# Side-chain swaps in a nanobody against an Acinetobacter antitoxin

A phenylalanine on a helix near the N-terminus is the most distinctive residue of this site, offering an aromatic surface to several binder side chains at once. It belongs to the target, an Xre family antitoxin from an unclassified Acinetobacter. The binder is a 126-residue nanobody.

Target sequence: MSSIAIQPDPKTFLAQAVFKAADQLGLSKTQLTSLIGWELNTIQQMENSAKLDPSSPQGESALLLIRLYQGLSAQMSDDPEWISNFMNTFNTASGDIPVQQIQTREGLVKVLNIVEAIKNR

Starting nanobody: QVQLQESGGGLVAAGGSLRLSCAASGNISSIKIVGWYRQAPGKERELVASIIGRSITLYADSVKGRFTISRDNAKNTVYLAMASLKPEDTAVYYCAASLTDFVNIDTILSGDMDYWGQGTQVTVSS

Predicted starting complex, target first:
Amino acid sequence: MSSIAIQPDPKTFLAQAVFKAADQLGLSKTQLTSLIGWELNTIQQMENSAKLDPSSPQGESALLLIRLYQGLSAQMSDDPEWISNFMNTFNTASGDIPVQQIQTREGLVKVLNIVEAIKNR
Amino acid sequence: QVQLQESGGGLVAAGGSLRLSCAASGNISSIKIVGWYRQAPGKERELVASIIGRSITLYADSVKGRFTISRDNAKNTVYLAMASLKPEDTAVYYCAASLTDFVNIDTILSGDMDYWGQGTQVTVSS
Repeated sequence: MSSIAIQPDPKTFLAQAVFKAADQLGLSKTQLTSLIGWELNTIQQMENSAKLDPSSPQGESALLLIRLYQGLSAQMSDDPEWISNFMNTFNTASGDIPVQQIQTREGLVKVLNIVEAIKNR
Repeated sequence: QVQLQESGGGLVAAGGSLRLSCAASGNISSIKIVGWYRQAPGKERELVASIIGRSITLYADSVKGRFTISRDNAKNTVYLAMASLKPEDTAVYYCAASLTDFVNIDTILSGDMDYWGQGTQVTVSS
């Protein structure tokens, strides 16, 4: 254990951020395992001790999830339930319920593209 | 163009509290991430706390449990509430903002942010 000045570990910060983004998007920890590919026991114990490599496939999916949260958070600051409503309502553009879709990488990209296209209109 | 203005620094006894403010002005609708950084004499600048979007808060281990970052959207102001201050917290504290989404986490952790305030001195006496 070191008493030297501590620099933040990017892997630890990514892991903490993805758990918080999943919570804000309404994903349970079990549903997050479908996207990230971690075992459930690992996720349930990991909030302060987990590491997730930003350059790994799992880290790339986590970064996309955080990006989705940022896009939704920026759009509807006046409605505290906007994110939950978006995530749990059938979306005709994506063809399914977003919270179900984002449990795979492919579905996450599809929902993210829709959210980011709204910003361009 | 975003301008950031810190306030609230000063001299405080160990165990005391301060609240720093970071007021943002200009083209602020584009800000994605706000962070507080600090630089002690002779040391590199380090991330203290960050807020992503409206509610995702992250903390360096050295301040976790003692510092709280928060945001007042009506005032376009981000706060750093600092409690149980230690002499080791003595530093210039900088507010920084980024237009970059979280995919650039190494940039945020290294302090390569788009806009910076001028800094406010916090001195904790023993």

All structures and outcomes here are computed predictions, and none has been confirmed by experiment. Numbering is sequential along each chain and follows no antibody scheme. Target residues are labelled as such, and all others belong to the binder.

Initially, Leu47, Leu58 and Leu109 surround target Phe13. CDR2 lies against target Lys20 and Tyr69, while CDR3 reaches target Leu63, Ile66 and Arg67. Each step modifies the parent sequence, the best design so far, and is compared with it.

## Step 1: p.Ser55Gly and p.Ile56Val

In CDR2, Ser55 hydrogen-bonds to target Gln24 and Tyr69, and Ile56 rests against target Lys20, Ala21 and Tyr69. Shortening both is predicted to strengthen binding, and the variant becomes the parent sequence. Gly55 keeps only the backbone bond to target Tyr69, while Val56 adds target Ala17. Smaller residues may let the loop sit more snugly.

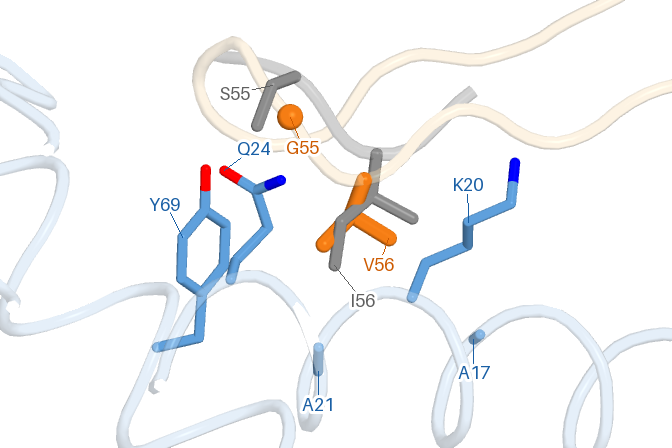
Swaps p.Ile56Val and p.Ser55Gly, with old side chains in gray, new ones in orange and target residues, including Ala17, Lys20 and Tyr69, in blue. Dashes in these pictures mark polar contacts in a single prediction; the text follows the consensus of the predictions, so the two can differ.

## Step 2: p.Lys32Gln, p.Arg54Tyr and p.Tyr59His

Lys32 in CDR1 sits near the like-charged target Lys119, Arg54 bonds to target Tyr69 and Asp78, and Tyr59 has no stable partner. The swaps are predicted to be neutral and are not kept. Gln32 removes the repulsion, but Tyr54 loses target Asp78, so the effects may cancel.

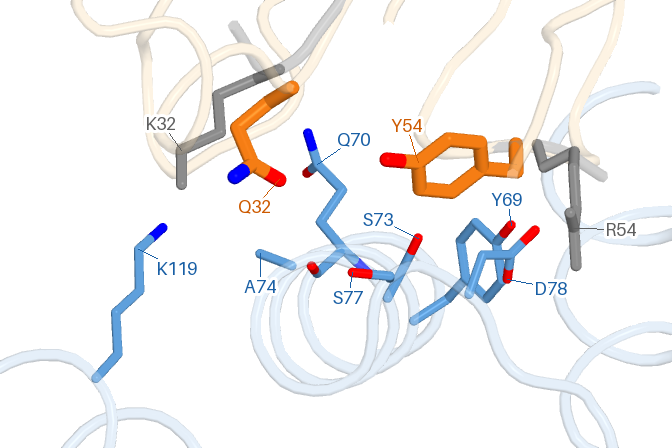
Swaps p.Arg54Tyr and p.Lys32Gln with target Tyr69, Asp78 and Lys119.

## Step 3: p.Arg54Lys, p.Thr57Ala and p.Phe102Ile

Arg54 engages target Tyr69 and Asp78, Thr57 bonds to target Lys20, and Phe102 in CDR3 now only grazes target Arg67 and Gln70. This variant is predicted to bind better and is carried forward. Ile102 nestles against target Leu63, Ile66 and Arg67, with a backbone bond to target Gln70, while Lys54 and Ala57 retain their backbone bonds. Isoleucine may fit this helix better than a ring, although its contribution is not isolated.

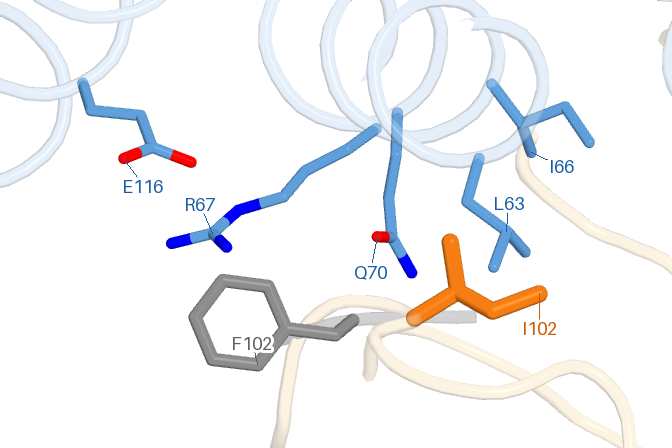
Swap p.Phe102Ile with target Leu63, Ile66, Arg67 and Gln70.

## Step 4: p.Lys32Gln, p.Gly55Gln and p.Val56Asp

Lys32 and Gly55 make backbone bonds to target Gln70 and Tyr69, respectively, and Val56 covers target Lys20, Ala21 and Tyr69. Predicted binding is much weaker, so the parent sequence stands. The binder shifts, and although Asp56 bonds to target Tyr69, positions 54 and 55 lose their backbone bonds. Added bulk and a charge in a nonpolar spot probably dislodge the loop.

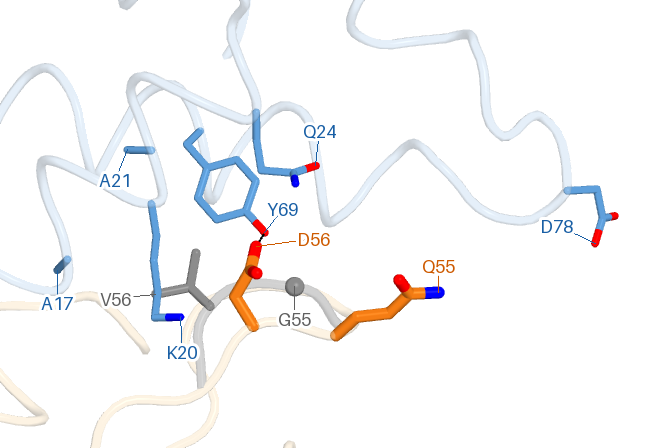
Swaps p.Val56Asp and p.Gly55Gln with target Lys20, Ala21 and Tyr69.

## Step 5: p.Thr100Arg, p.Asp101Ile and p.Ile105Val

Thr100 brushes target Gln70, Asp101 forms a salt bridge with target Lys119 near the acidic target Glu116, and Ile105 contacts target Phe13. The set is predicted to be tolerated without gain and is not adopted. Ile101 leans on target Arg67, and Val105 meets target Pro10, Phe13 and Leu14, perhaps offsetting the lost salt bridge.

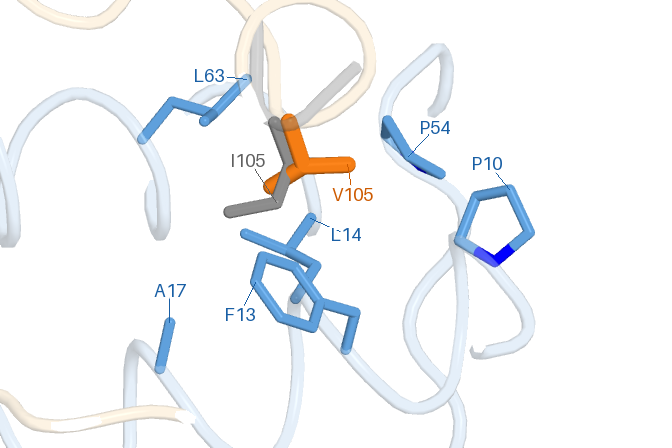
Swap p.Ile105Val with target Pro10, Phe13 and Leu14.

## Step 6: p.Gly53Asp, p.Ile108Ala and p.Leu109Ile

Gly53 skims target Tyr69, Ser73 and Asp78, while Ile108 and Leu109 press on target Phe13. The combination is predicted to be highly damaging and is discarded. No reliable binding arrangement emerges. Plausibly, Asp53 crowds the loop and repels target Asp78, while Ala108 gives up nonpolar surface.

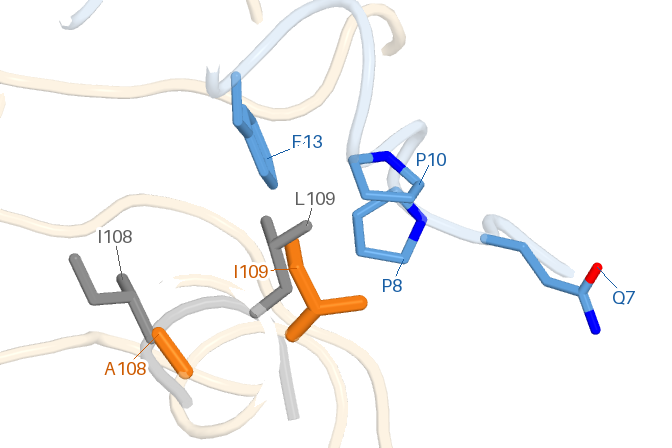
Swaps p.Leu109Ile and p.Ile108Ala with target Pro8, Pro10 and Phe13.

## Step 7: p.Gly55Ala, p.Val103Ser and p.Leu109Ile

Gly55 bonds to target Tyr69, Val103 grazes target Leu63 and Arg67, and Leu109 covers target Pro8, Pro10 and Phe13. Predicted binding is essentially unchanged, and the parent sequence stays. Ala55 adds target Gln24 and Ile109 adds target Gln7, but Ile108 leaves target Phe13, suggesting an even trade.

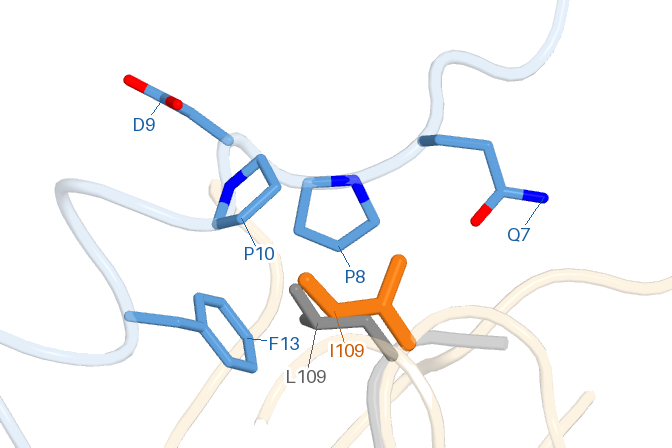
Swap p.Leu109Ile with target Gln7, Pro8, Pro10 and Phe13.

## Step 8: p.Leu58Pro, p.Leu109Ile and p.Ser110Lys

Leu58 lies across target Phe13, Gln16 and Ala17, Leu109 covers target Pro8, Pro10 and Phe13, and Ser110 brushes target Gln7. These swaps are predicted to weaken binding greatly and are dropped. Pro58 loses target Ala17, and Ile102 loses its bond to target Gln70. Proline, which constrains the backbone, is the likeliest cause, since Ile109 is accommodated in step 7.

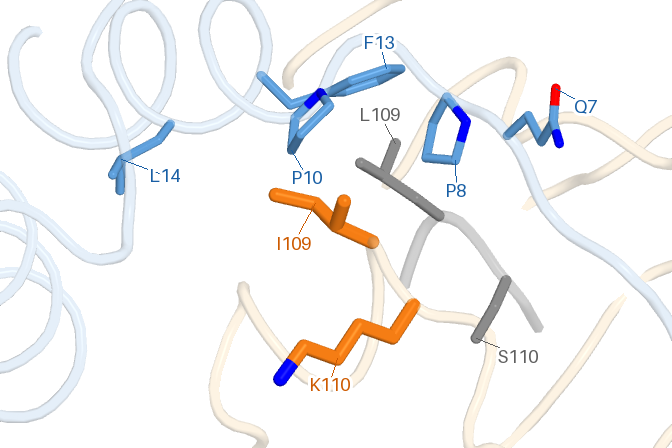
Swaps p.Leu109Ile and p.Ser110Lys with target Gln7, Pro10 and Phe13.

## Step 9: p.Ile33Leu, p.Val56Thr and p.Tyr59Trp

Ile33 lightly touches target Gln70, Val56 sits on target Lys20, Ala21 and Tyr69, and Tyr59 skims target Phe13 and Lys20. The variant is predicted to bind far worse and is set aside. With no dependable model of the complex, a polar group at 56 and extra bulk at 59 are only candidate explanations.

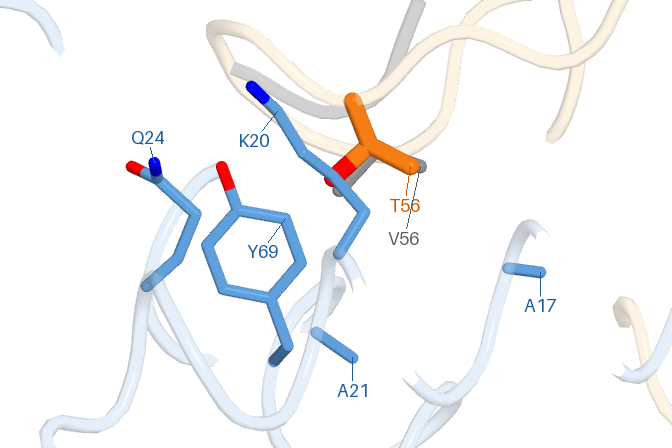
Swap p.Val56Thr with target Lys20, Ala21 and Tyr69.

## Step 10: p.Ile52Gln and p.Leu58Gly

Ile52 rests on target Tyr69 and Gln70, and Leu58 on target Phe13, Gln16 and Ala17. The pair is predicted to be strongly deleterious and is rejected. The binder cannot be placed with confidence, probably because CDR2 loses two hydrophobic supports together.

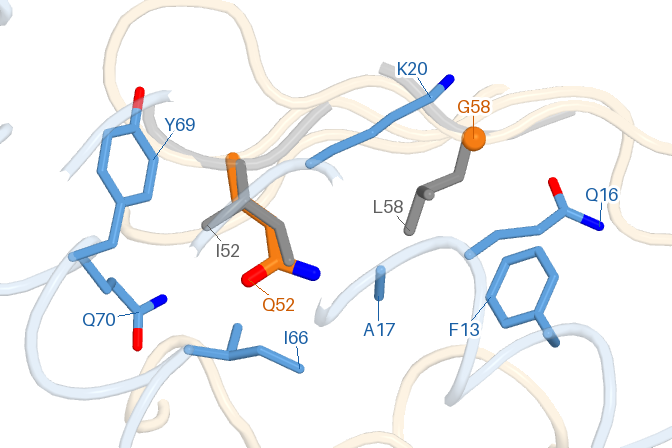
Swaps p.Leu58Gly and p.Ile52Gln overlaid on the parent pose, with target Phe13, Ala17, Tyr69 and Gln70.

## Step 11: p.Ile52Arg, p.Ile102Ser and p.Ile108Val

Ile52 contacts target Tyr69 and Gln70, Ile102 meets target Leu63, Ile66 and Arg67, and Ile108 touches target Phe13. Predicted binding is far weaker, and the parent sequence is retained. The modelled arrangement is uncertain, but charged and polar replacements presumably suit these packing positions poorly.

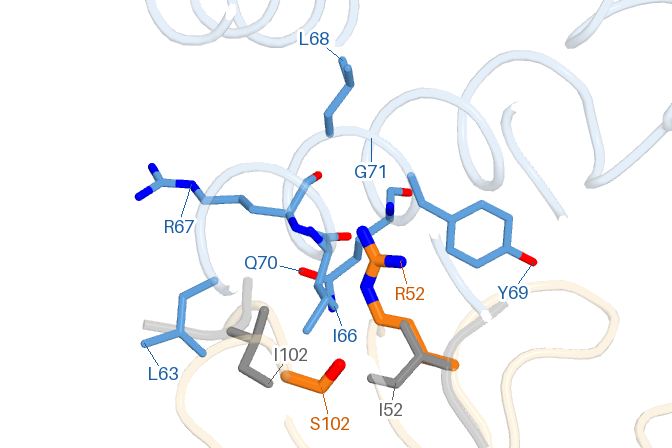
Swaps p.Ile52Arg and p.Ile102Ser overlaid on the parent pose, with target Leu63, Ile66 and Gln70.

## Step 12: p.Lys32Gln, p.Asp101Val and p.Asp106Asn

Lys32 bonds to target Gln70 close to target Lys119. Asp101 pairs with that lysine but also neighbours target Glu116, and Asp106 has no lasting contact. Removing the three charges is predicted to be beneficial, giving a new parent sequence. Val101 lies against target Arg67 and Gln70, Gln32 makes only glancing contact, and Asn106 stays free. Relief of repulsion and added packing may outweigh the salt bridge, though no single swap can be credited.

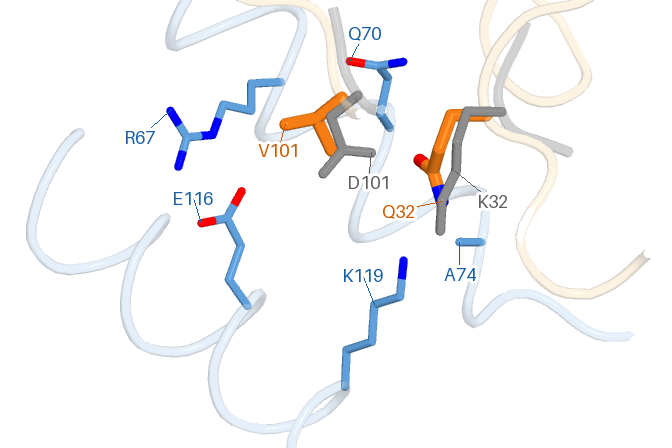
Swaps p.Asp101Val and p.Lys32Gln with target Arg67, Gln70, Glu116 and Lys119.

## Step 13: p.Ile33Leu, p.Tyr59Lys and p.Ile108Leu

Ile33 grazes target Gln70, while target Phe13 is brushed by Tyr59 and held more closely by Ile108. The swaps are predicted to weaken binding and are not kept. Leu108 disengages, and Ile102 loses target Leu63 and Ile66, which suggests looser packing along CDR3.

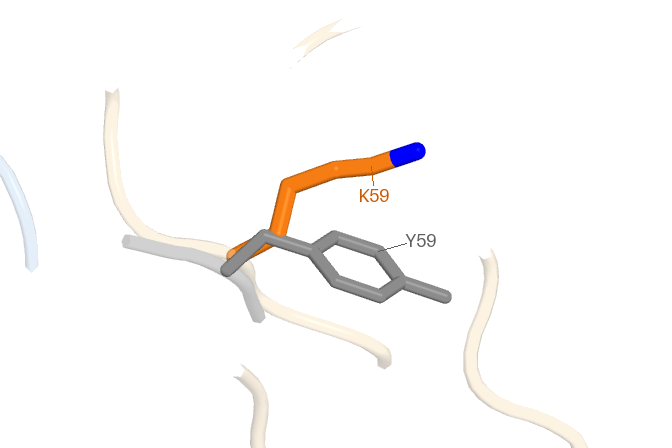
Swap p.Tyr59Lys, with no target residue near enough to draw.

## Step 14: p.Leu58Val, p.Ile102Lys and p.Leu109Ile

Leu58 and Leu109 flank target Phe13, and Ile102 sits against target Leu63, Ile66 and Gln70. This variant is predicted to bind much worse and is discarded. Val58 and Ile109 preserve their contacts, whereas Lys102 merely skims target Arg67. A positive charge on a nonpolar patch beside an arginine is the probable liability.

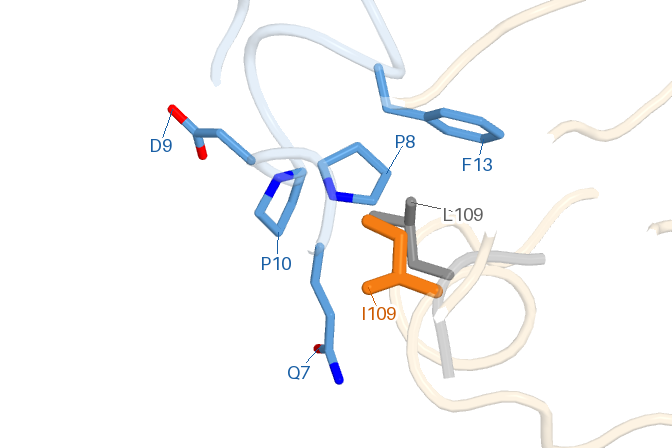
Swap p.Leu109Ile with target Pro8, Pro10 and Phe13.

## Step 15: p.Gly55Tyr and p.Leu109Val

Gly55 bonds through its backbone to target Tyr69, and Leu109 covers target Pro8, Pro10 and Phe13. The pair is predicted to be severely damaging and is dropped. Those contacts persist, and Tyr55 adds target Gln24 and Pro80, although Ile102 loses target Leu63. The contacts do not readily explain so large an effect.

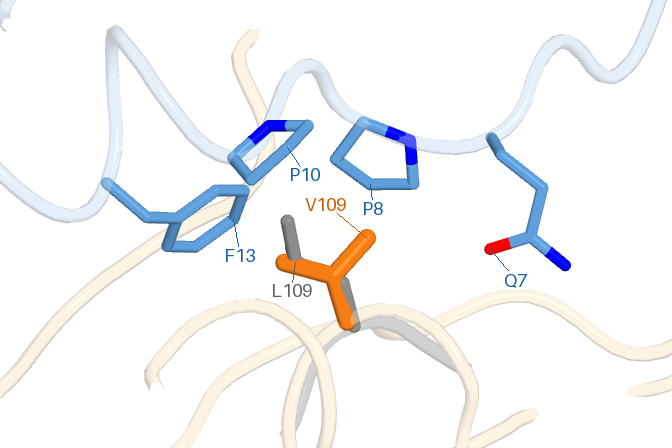
Swap p.Leu109Val with target Pro8, Pro10 and Phe13.

## Step 16: p.Gln32His, p.Tyr59Arg and p.Val103Ala

All three residues make light contact: Gln32 with target Gln70 and Lys119, Tyr59 with target Phe13, and Val103 with target Leu63 and Arg67. Predicted binding is weaker, so the parent sequence remains. His32 and Arg59 gain hydrogen bonds to target Lys119 and Gln16, respectively. However, Ile52 loses target Ile66 and Ile102 loses target Leu63, and this packing may matter more.

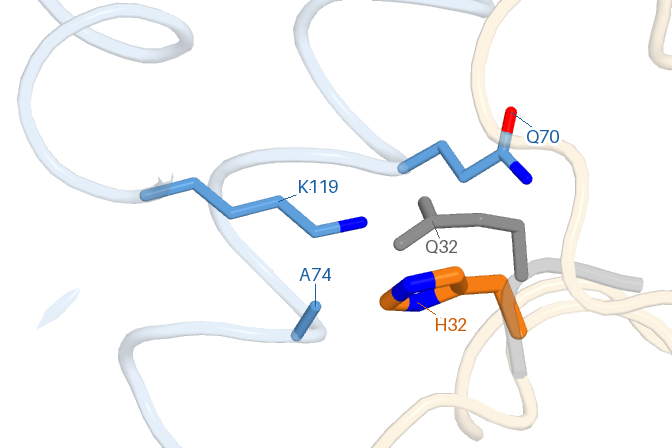
Swap p.Gln32His with target Gln70, Ala74 and Lys119.

## Step 17: p.Gln32Asp, p.Lys54Leu and p.Tyr59Arg

Gln32 skims target Gln70 and Lys119, Lys54 makes backbone bonds to target Tyr69 and Ser73, and Tyr59 brushes target Phe13. The set is predicted to be highly deleterious and is rejected. No trustworthy complex is modelled, so contacts cannot identify the cause.

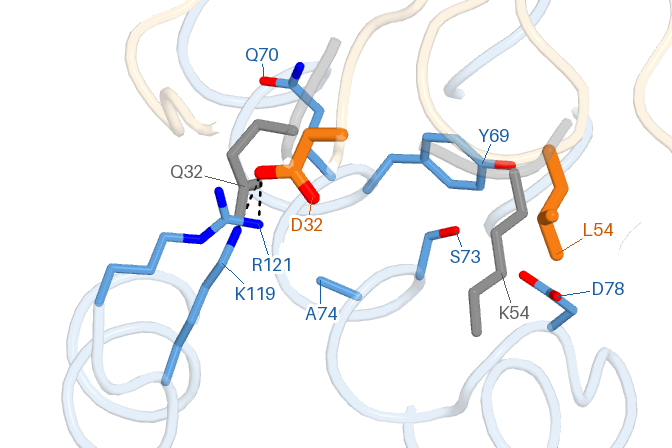
Swaps p.Lys54Leu and p.Gln32Asp with target Tyr69, Ser73 and Lys119.

## The accumulated swaps

The best design comes from step 12 and carries p.Lys32Gln, p.Arg54Lys, p.Ser55Gly, p.Ile56Val, p.Thr57Ala, p.Asp101Val, p.Phe102Ile and p.Asp106Asn. It is predicted to bind far better than the starting nanobody, with moderate confidence in the modelled interface.

Final sequence: QVQLQESGGGLVAAGGSLRLSCAASGNISSIQIVGWYRQAPGKERELVASIIGKGVALYADSVKGRFTISRDNAKNTVYLAMASLKPEDTAVYYCAASLTVIVNINTILSGDMDYWGQGTQVTVSS

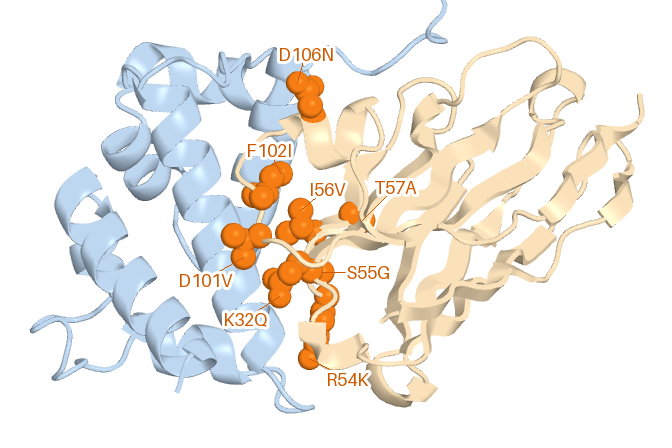
The final complex, with the target in pale blue, the binder in pale orange and side chains that differ from the start as orange spheres.

The predictions favor aliphatic side chains on two patches. Leu47, Leu58, Ile105, Ile108 and Leu109 gather around target Phe13, while Ile52, Val101 and Ile102 cover the helix bearing target Leu63, Ile66, Arg67 and Gln70. They also favor a compact CDR2, with glycine or alanine at 55, valine at 56, and backbone bonds from positions 54, 55 and 57 to target Tyr69, Ser73 and Lys20.

Because the swaps come in groups, the cautions are inferences. The predictions argue against bulk at 55, polar or charged residues at 52, 56 and 102, and proline or glycine at 58. They also discourage gaining peripheral hydrogen bonds at the expense of packing on target Leu63 and Ile66.